A loop tyrosine, offering both an aromatic face and a hydrogen-bonding hydroxyl, is the landmark of this site on the glutamine amidotransferase type-1 domain of GMP synthase [glutamine-hydrolyzing] from Exiguobacterium sibiricum. An 83-residue minibinder meets the site with two helices.

Target sequence: MILVLDFGGQYNQLITRRIRDLGVYSELHSHKITAAEVKDIAPAGIIFSGGPRSVYAEDAYRCDPEIFDLGIPIFGICYGMQLMSQHFGGTVERAGHREYGKATLTLNDPSPMYANLPLEQTVWMSHSDLVTSVPNGFVVDGTNVSCPIASIKNEELKMYGVQYHPEVNHTMFGKELLKNFLFEVCQCTGD

Starting binder sequence: SMEAMRLLRQYMRLEKAFQAKFAELKKAMARVRELEAAGGPENAAALARAEKELERIEHQIDDIVLREENVMDELEEVIRREQ

All structures and outcomes here are computed predictions, and none has been tested by experiment. Each step mutates the parent sequence, meaning the best binder design so far.

## Step 1: R33Q

How would R33Q, in helix 1, change the interaction with the target?

Result: It is predicted to make little difference. Arginine and glutamine both only graze target H97, so the positive charge seems dispensable here. The parent sequence stays as it is.

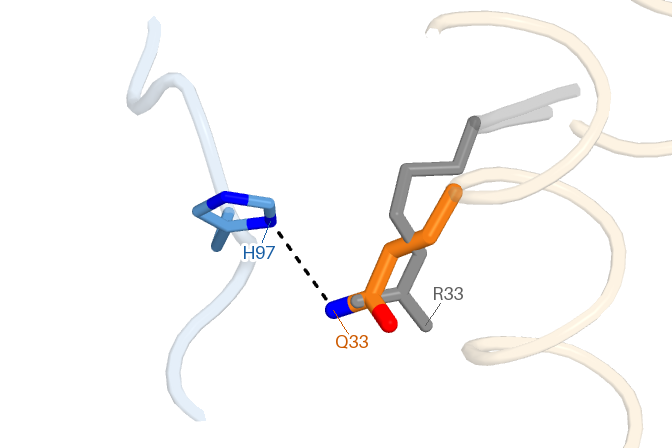
R33Q beside target H97, with the old side chain gray, the new one orange and the target blue. The close-ups each come from a single predicted structure, whose polar contacts are dashed; some don't hold up in repeat predictions, and the text doesn't count them.

## Step 2: E68N

True or false: E68N, in helix 2, weakens predicted binding.

Result: False; predicted binding barely shifts, and E68 stays. The glutamate hydrogen-bonds to target H170, whereas the shorter asparagine finds no lasting partner. That bond apparently contributes little.

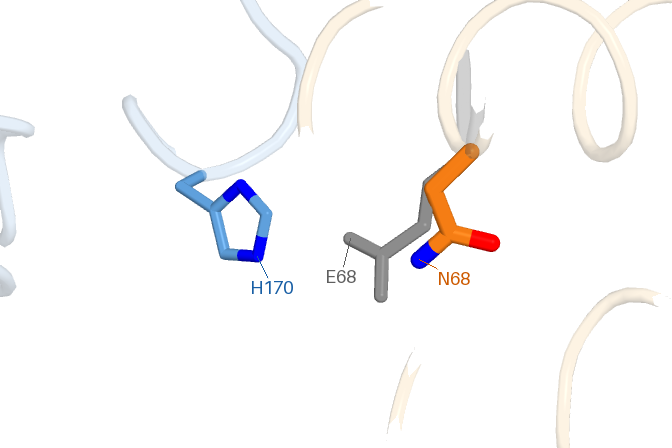
E68N beside target H170.

## Step 3: E36L and E69K

Is E36L in helix 1, together with E69K in helix 2, predicted to improve on the parent sequence?

Result: No, it is a setback, and both are dropped. Binder E36 forms a salt bridge with target R94. Binder E69 lies against target L14, V168 and N169, hydrogen-bonds to N169 and pairs with R18. The variant cannot be placed reliably on the target. Lost salt bridges or a lysine near target R18 could be responsible, but the mutations' effects cannot be separated.

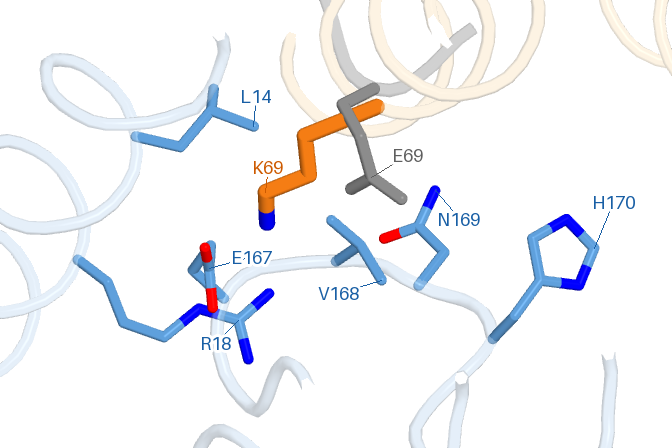
E69K among target L14, R18, V168 and N169.

## Step 4: D73R

What would D73R, in helix 2, do to the interaction?

Result: It is predicted to weaken it, so D73 stays. The aspartate forms salt bridges with target R17 and R18. With arginine in its place, no dependable binding arrangement emerges, plausibly because like charges now face each other.

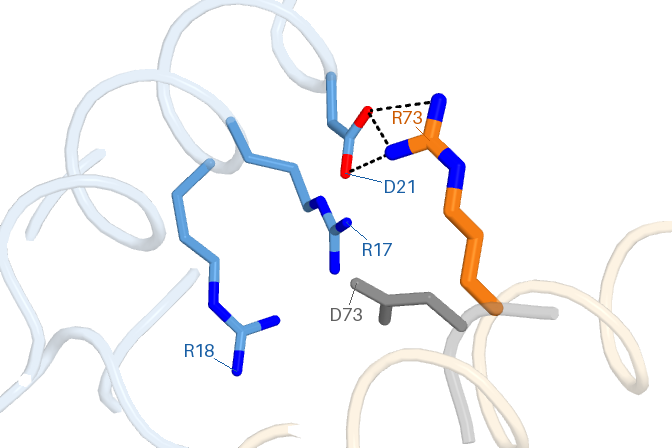
D73R near target R17, R18 and D21.

## Step 5: I61E

True or false: I61E, in helix 2, lowers predicted affinity.

Result: False; predicted affinity is about the same, and I61 stays. Both side chains rest against target Y100, the landmark tyrosine. The hydrocarbon portion of glutamate may be enough to stand in for isoleucine.

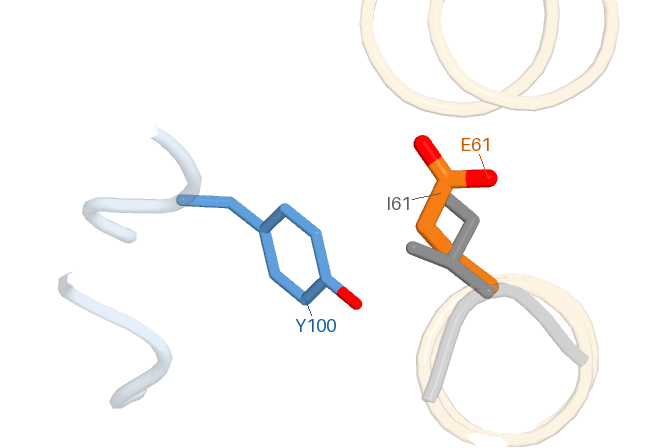
I61E beside target Y100.

## Step 6: D63E and E69Y

Is the helix 2 pair D63E and E69Y expected to beat the parent sequence?

Result: No, it is predicted to do worse and is set aside. Binder D63 only brushes target Q10, while E69 is closely engaged around target R18 and N169. A bulky tyrosine may fit poorly there, but the variant's placement is uncertain and D63E could share the blame.

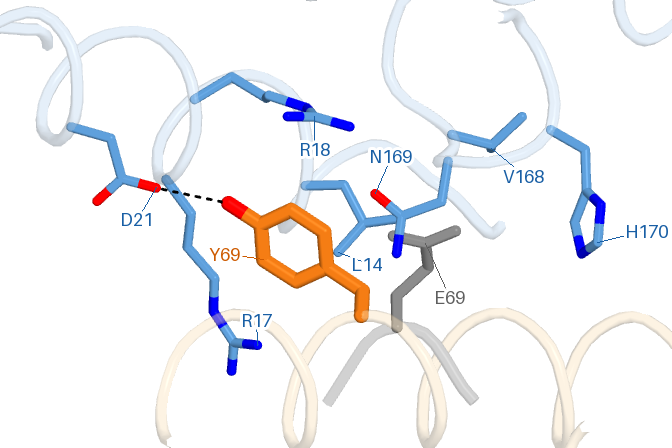
E69Y among target L14, R17, R18, V168 and N169.

## Step 7: F18I

How would F18I, in helix 1, affect binding?

Result: It is predicted to strengthen it, and F18I joins the parent sequence. Phenylalanine sits against target W124, which isoleucine only skims. Meanwhile, binder F22 gains contact with target G101 and W124, and binder E15 gains a hydrogen bond to target H170. The smaller side chain may let its neighbors settle closer.

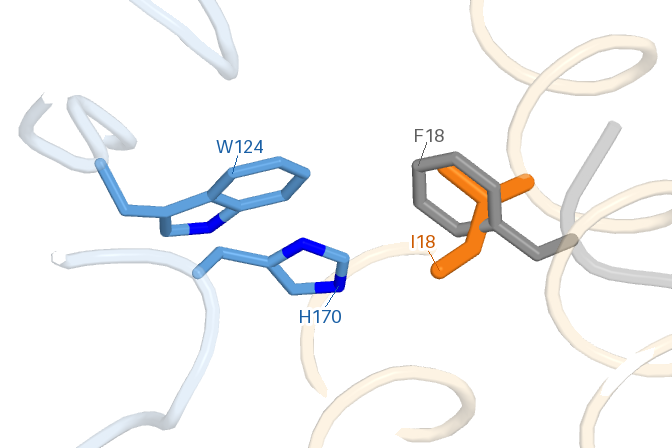
F18I near target W124 and H170.

## Step 8: F22L

True or false: F22L, in helix 1, is predicted to make a weaker binder.

Result: False; predicted binding is stronger, and F22L is carried forward. Phenylalanine contacts target Y100, G101 and W124, while leucine keeps only Y100. The contacts alone do not explain the gain, though leucine's shape may suit the tyrosine better.

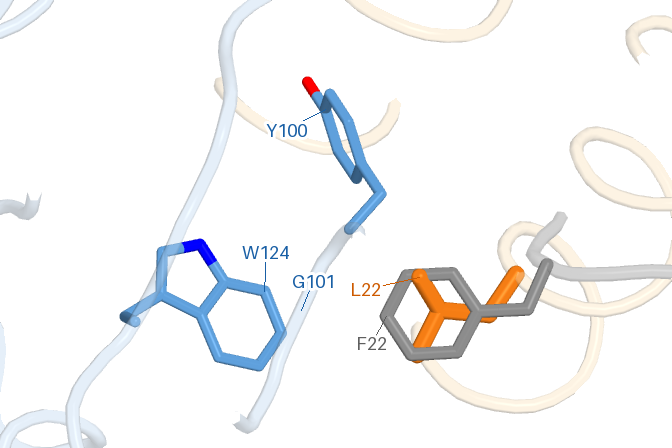
F22L near target Y100, G101 and W124.

## Step 9: E51Y and E58W

Are E51Y and E58W together, both in helix 2, a predicted improvement?

Result: No, they fare worse, and neither is kept. At binder position 51, a salt bridge to target R94 becomes a hydrogen bond. At 58, tryptophan retains glutamate's contact with target Y100, reaches S126 and H127, and hydrogen-bonds to S126. Binder H59, however, stops packing against target Q10. The losses may outweigh the added contact, though neither mutation is tested alone.

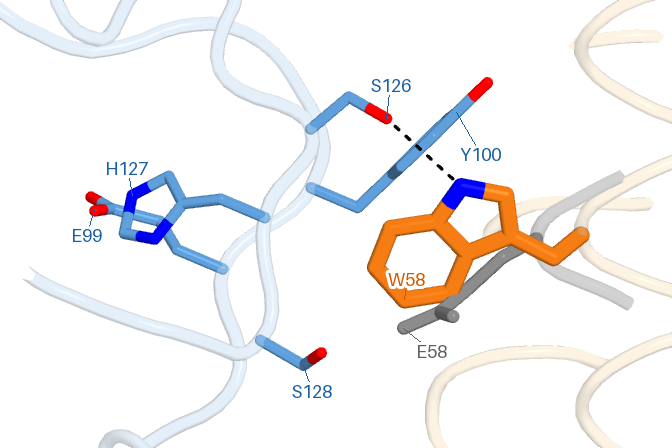
E58W among target Y100, S126, H127 and S128.

## Step 10: M29A

How would M29A, in helix 1, change the interaction?

Result: The prediction is essentially unchanged, so M29 stays. In this parent sequence, methionine makes only glancing contact with target R98. Alanine has no persistent contact, but there seems to be little to lose.

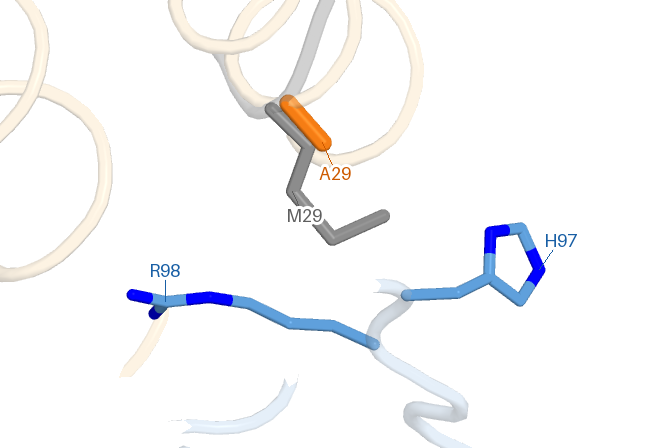
M29A near target H97 and R98.

## Step 11: L22A

True or false: L22A, in helix 1, weakens predicted binding.

Result: True, and L22 is retained. Alanine still touches target Y100, but binder E58 leaves that ring and hydrogen-bonds to target S128, while binder V32 meets target R94. Since leucine outperforms both phenylalanine and alanine, position 22 appears to prefer a medium-sized hydrophobic side chain.

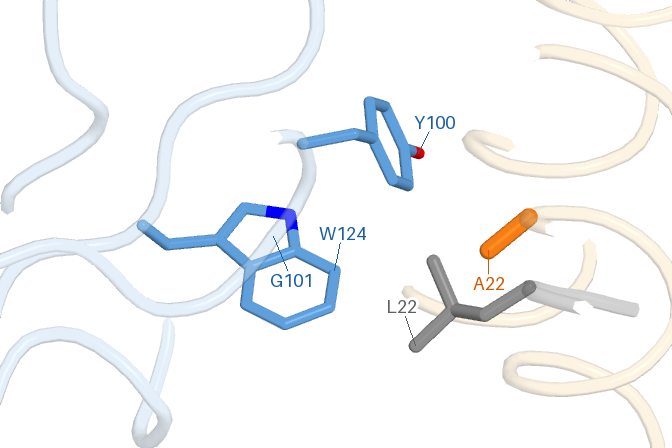
L22A near target Y100, G101 and W124.

## Step 12: E15N and L25K

Is the helix 1 pair E15N and L25K predicted to improve on the parent sequence?

Result: No, it is far worse, and both are dropped. Asparagine at binder position 15 loses the hydrogen bond to target H170 and scarcely reaches it. Lysine at 25 still lies against target Y100, as leucine does. Binder I18 loses contact with target W124, although binder D62 gains a hydrogen bond to target S126. Partly burying a charge may be costly, but the lost H170 bond could also matter.

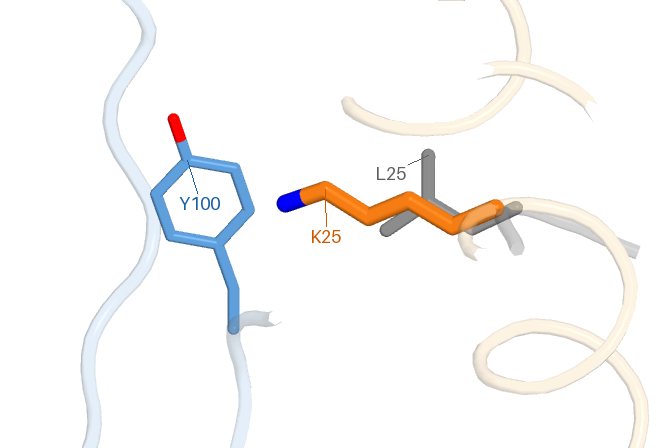
L25K beside target Y100.

## Step 13: M29L

What would M29L, in helix 1, do to binding?

Result: Predicted binding stays about level, and the mutation is not kept. Leucine, like methionine, just grazes target R98, and a new hydrogen bond from binder R33 to the backbone of target G96 brings no evident benefit. With alanine also tolerated, position 29 looks permissive.

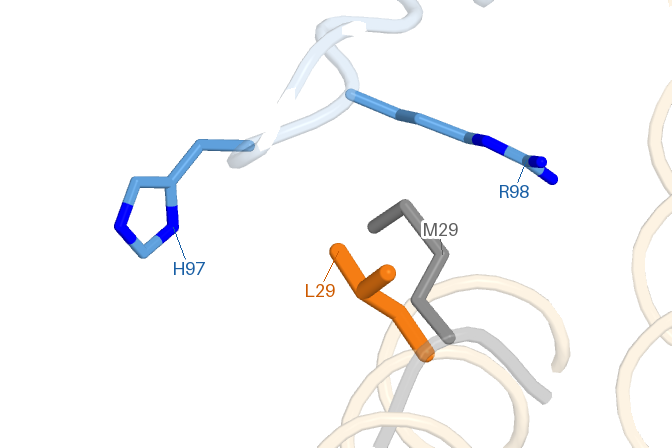
M29L near target H97 and R98.

## Step 14: V32L

True or false: V32L, in helix 1, lowers predicted affinity.

Result: False; the prediction hardly moves, and V32 stays. Valine has no stable target contact, while the longer leucine just reaches target R94. Binder D62 also gains a hydrogen bond to target S126. Position 32 may be too peripheral for this small extension to matter.

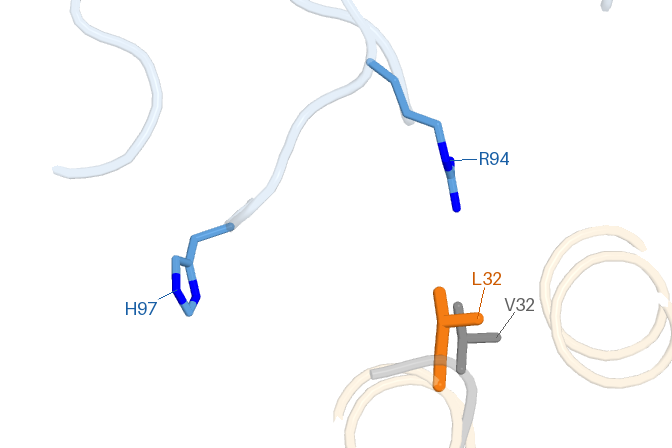
V32L near target R94 and H97.

## Step 15: L22P and E69L

Is L22P in helix 1, combined with E69L in helix 2, expected to beat the parent sequence?

Result: No, it is predicted to be far worse and is discarded. The variant has no reliable placement, so its contacts are unknown. Proline may distort the helix where binder L22 meets target Y100, and leucine at 69 cannot reproduce glutamate's side-chain bonds to target R18 and N169. Either or both could explain the drop.

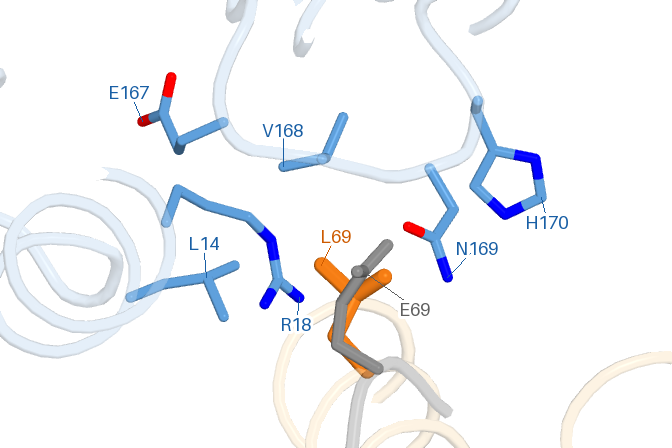
E69L among target L14, R18, V168 and N169.

## Step 16: E58K and E69T

How would E58K and E69T together, both in helix 2, change the interaction?

Result: They are predicted to strengthen it, and both enter the parent sequence. Lysine at 58 extends glutamate's contact with target Y100 to S126 and H127. Threonine at 69 gives up the salt bridge to target R18, but still nestles against L14, V168 and N169 and hydrogen-bonds to N169, now through its own backbone too.

Elsewhere, binder E55 and D62 gain hydrogen bonds to target S128 and S126, respectively. Binder M72 meets target N169, while binder V65 leaves target Y11. Neither mutation can take sole credit, but position 69 evidently need not be acidic in this combination.

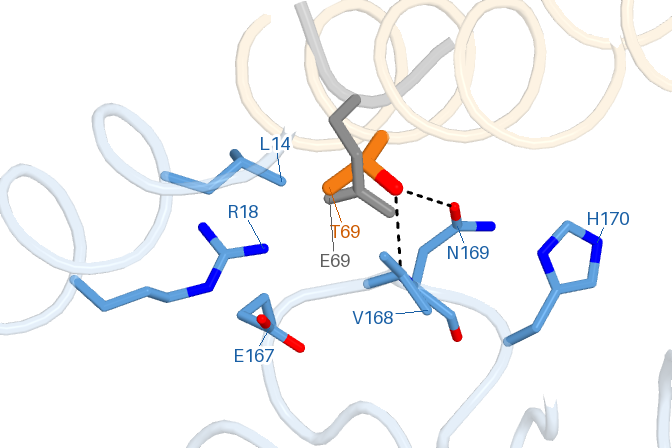
E69T among target L14, R18, V168 and N169.

## Step 17: D73Q

True or false: D73Q, in helix 2, is predicted to make a weaker binder.

Result: True, so D73 remains. Aspartate forms salt bridges with target R17, R18 and K175, whereas neutral glutamine offers only a hydrogen bond to R17. Binder K58 also loses contact with target H127, and binder H59 loses its backbone hydrogen bond to target Q10. Together with D73R, this suggests that negative charge matters here.

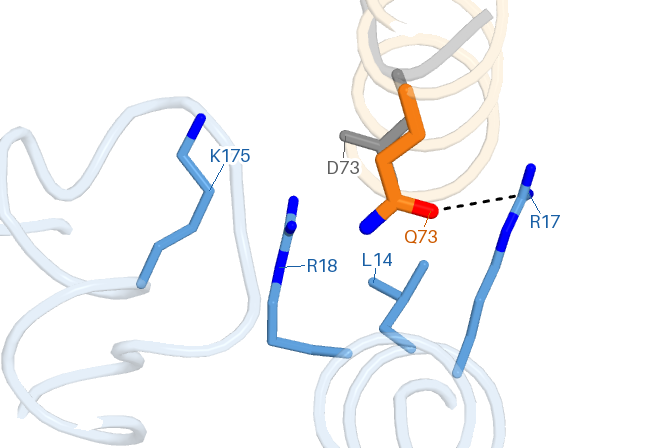
D73Q near target L14, R17, R18 and K175.

## What this target wants from a binder

The best design overall comes from step 16 and carries F18I, F22L, E58K and E69T. It is predicted to be far better than the start, with a confidently modelled interface.

Final binder sequence: SMEAMRLLRQYMRLEKAIQAKLAELKKAMARVRELEAAGGPENAAALARAEKELERIKHQIDDIVLRETNVMDELEEVIRREQ

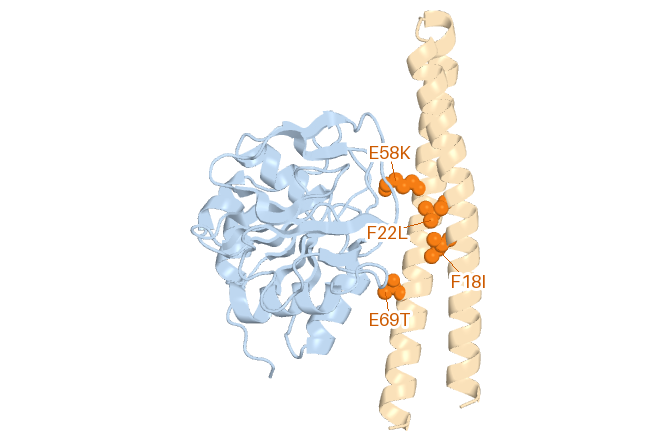
The final complex, with the target pale blue, the binder pale orange and the side chains that differ from the start as orange spheres.

On helix 1, the predictions favor medium-sized aliphatic side chains against the target's aromatic rings: binder I18 at target W124, and binder L22 and L25 at target Y100. They also favor keeping binder E15 beside target H170, although the evidence for positions 15 and 25 comes from one paired change.

On helix 2, they favor aspartate at 73, facing target R17, R18 and K175. They also favor K58 and T69 as a pair, placing a long, flexible side chain along target Y100, S126 and H127 and a compact hydrogen-bonding one at target N169. Binder positions 29, 32, 33, 61 and 68 tolerate the substitutions tried without benefiting.

The predictions argue against phenylalanine at binder position 18 or 22, alanine at 22, and neutralizing or reversing the charge at 73. Proline at 22, lysine at 25, tryptophan at 58, and lysine, tyrosine or leucine at 69 also warrant caution, though each appears only alongside another mutation.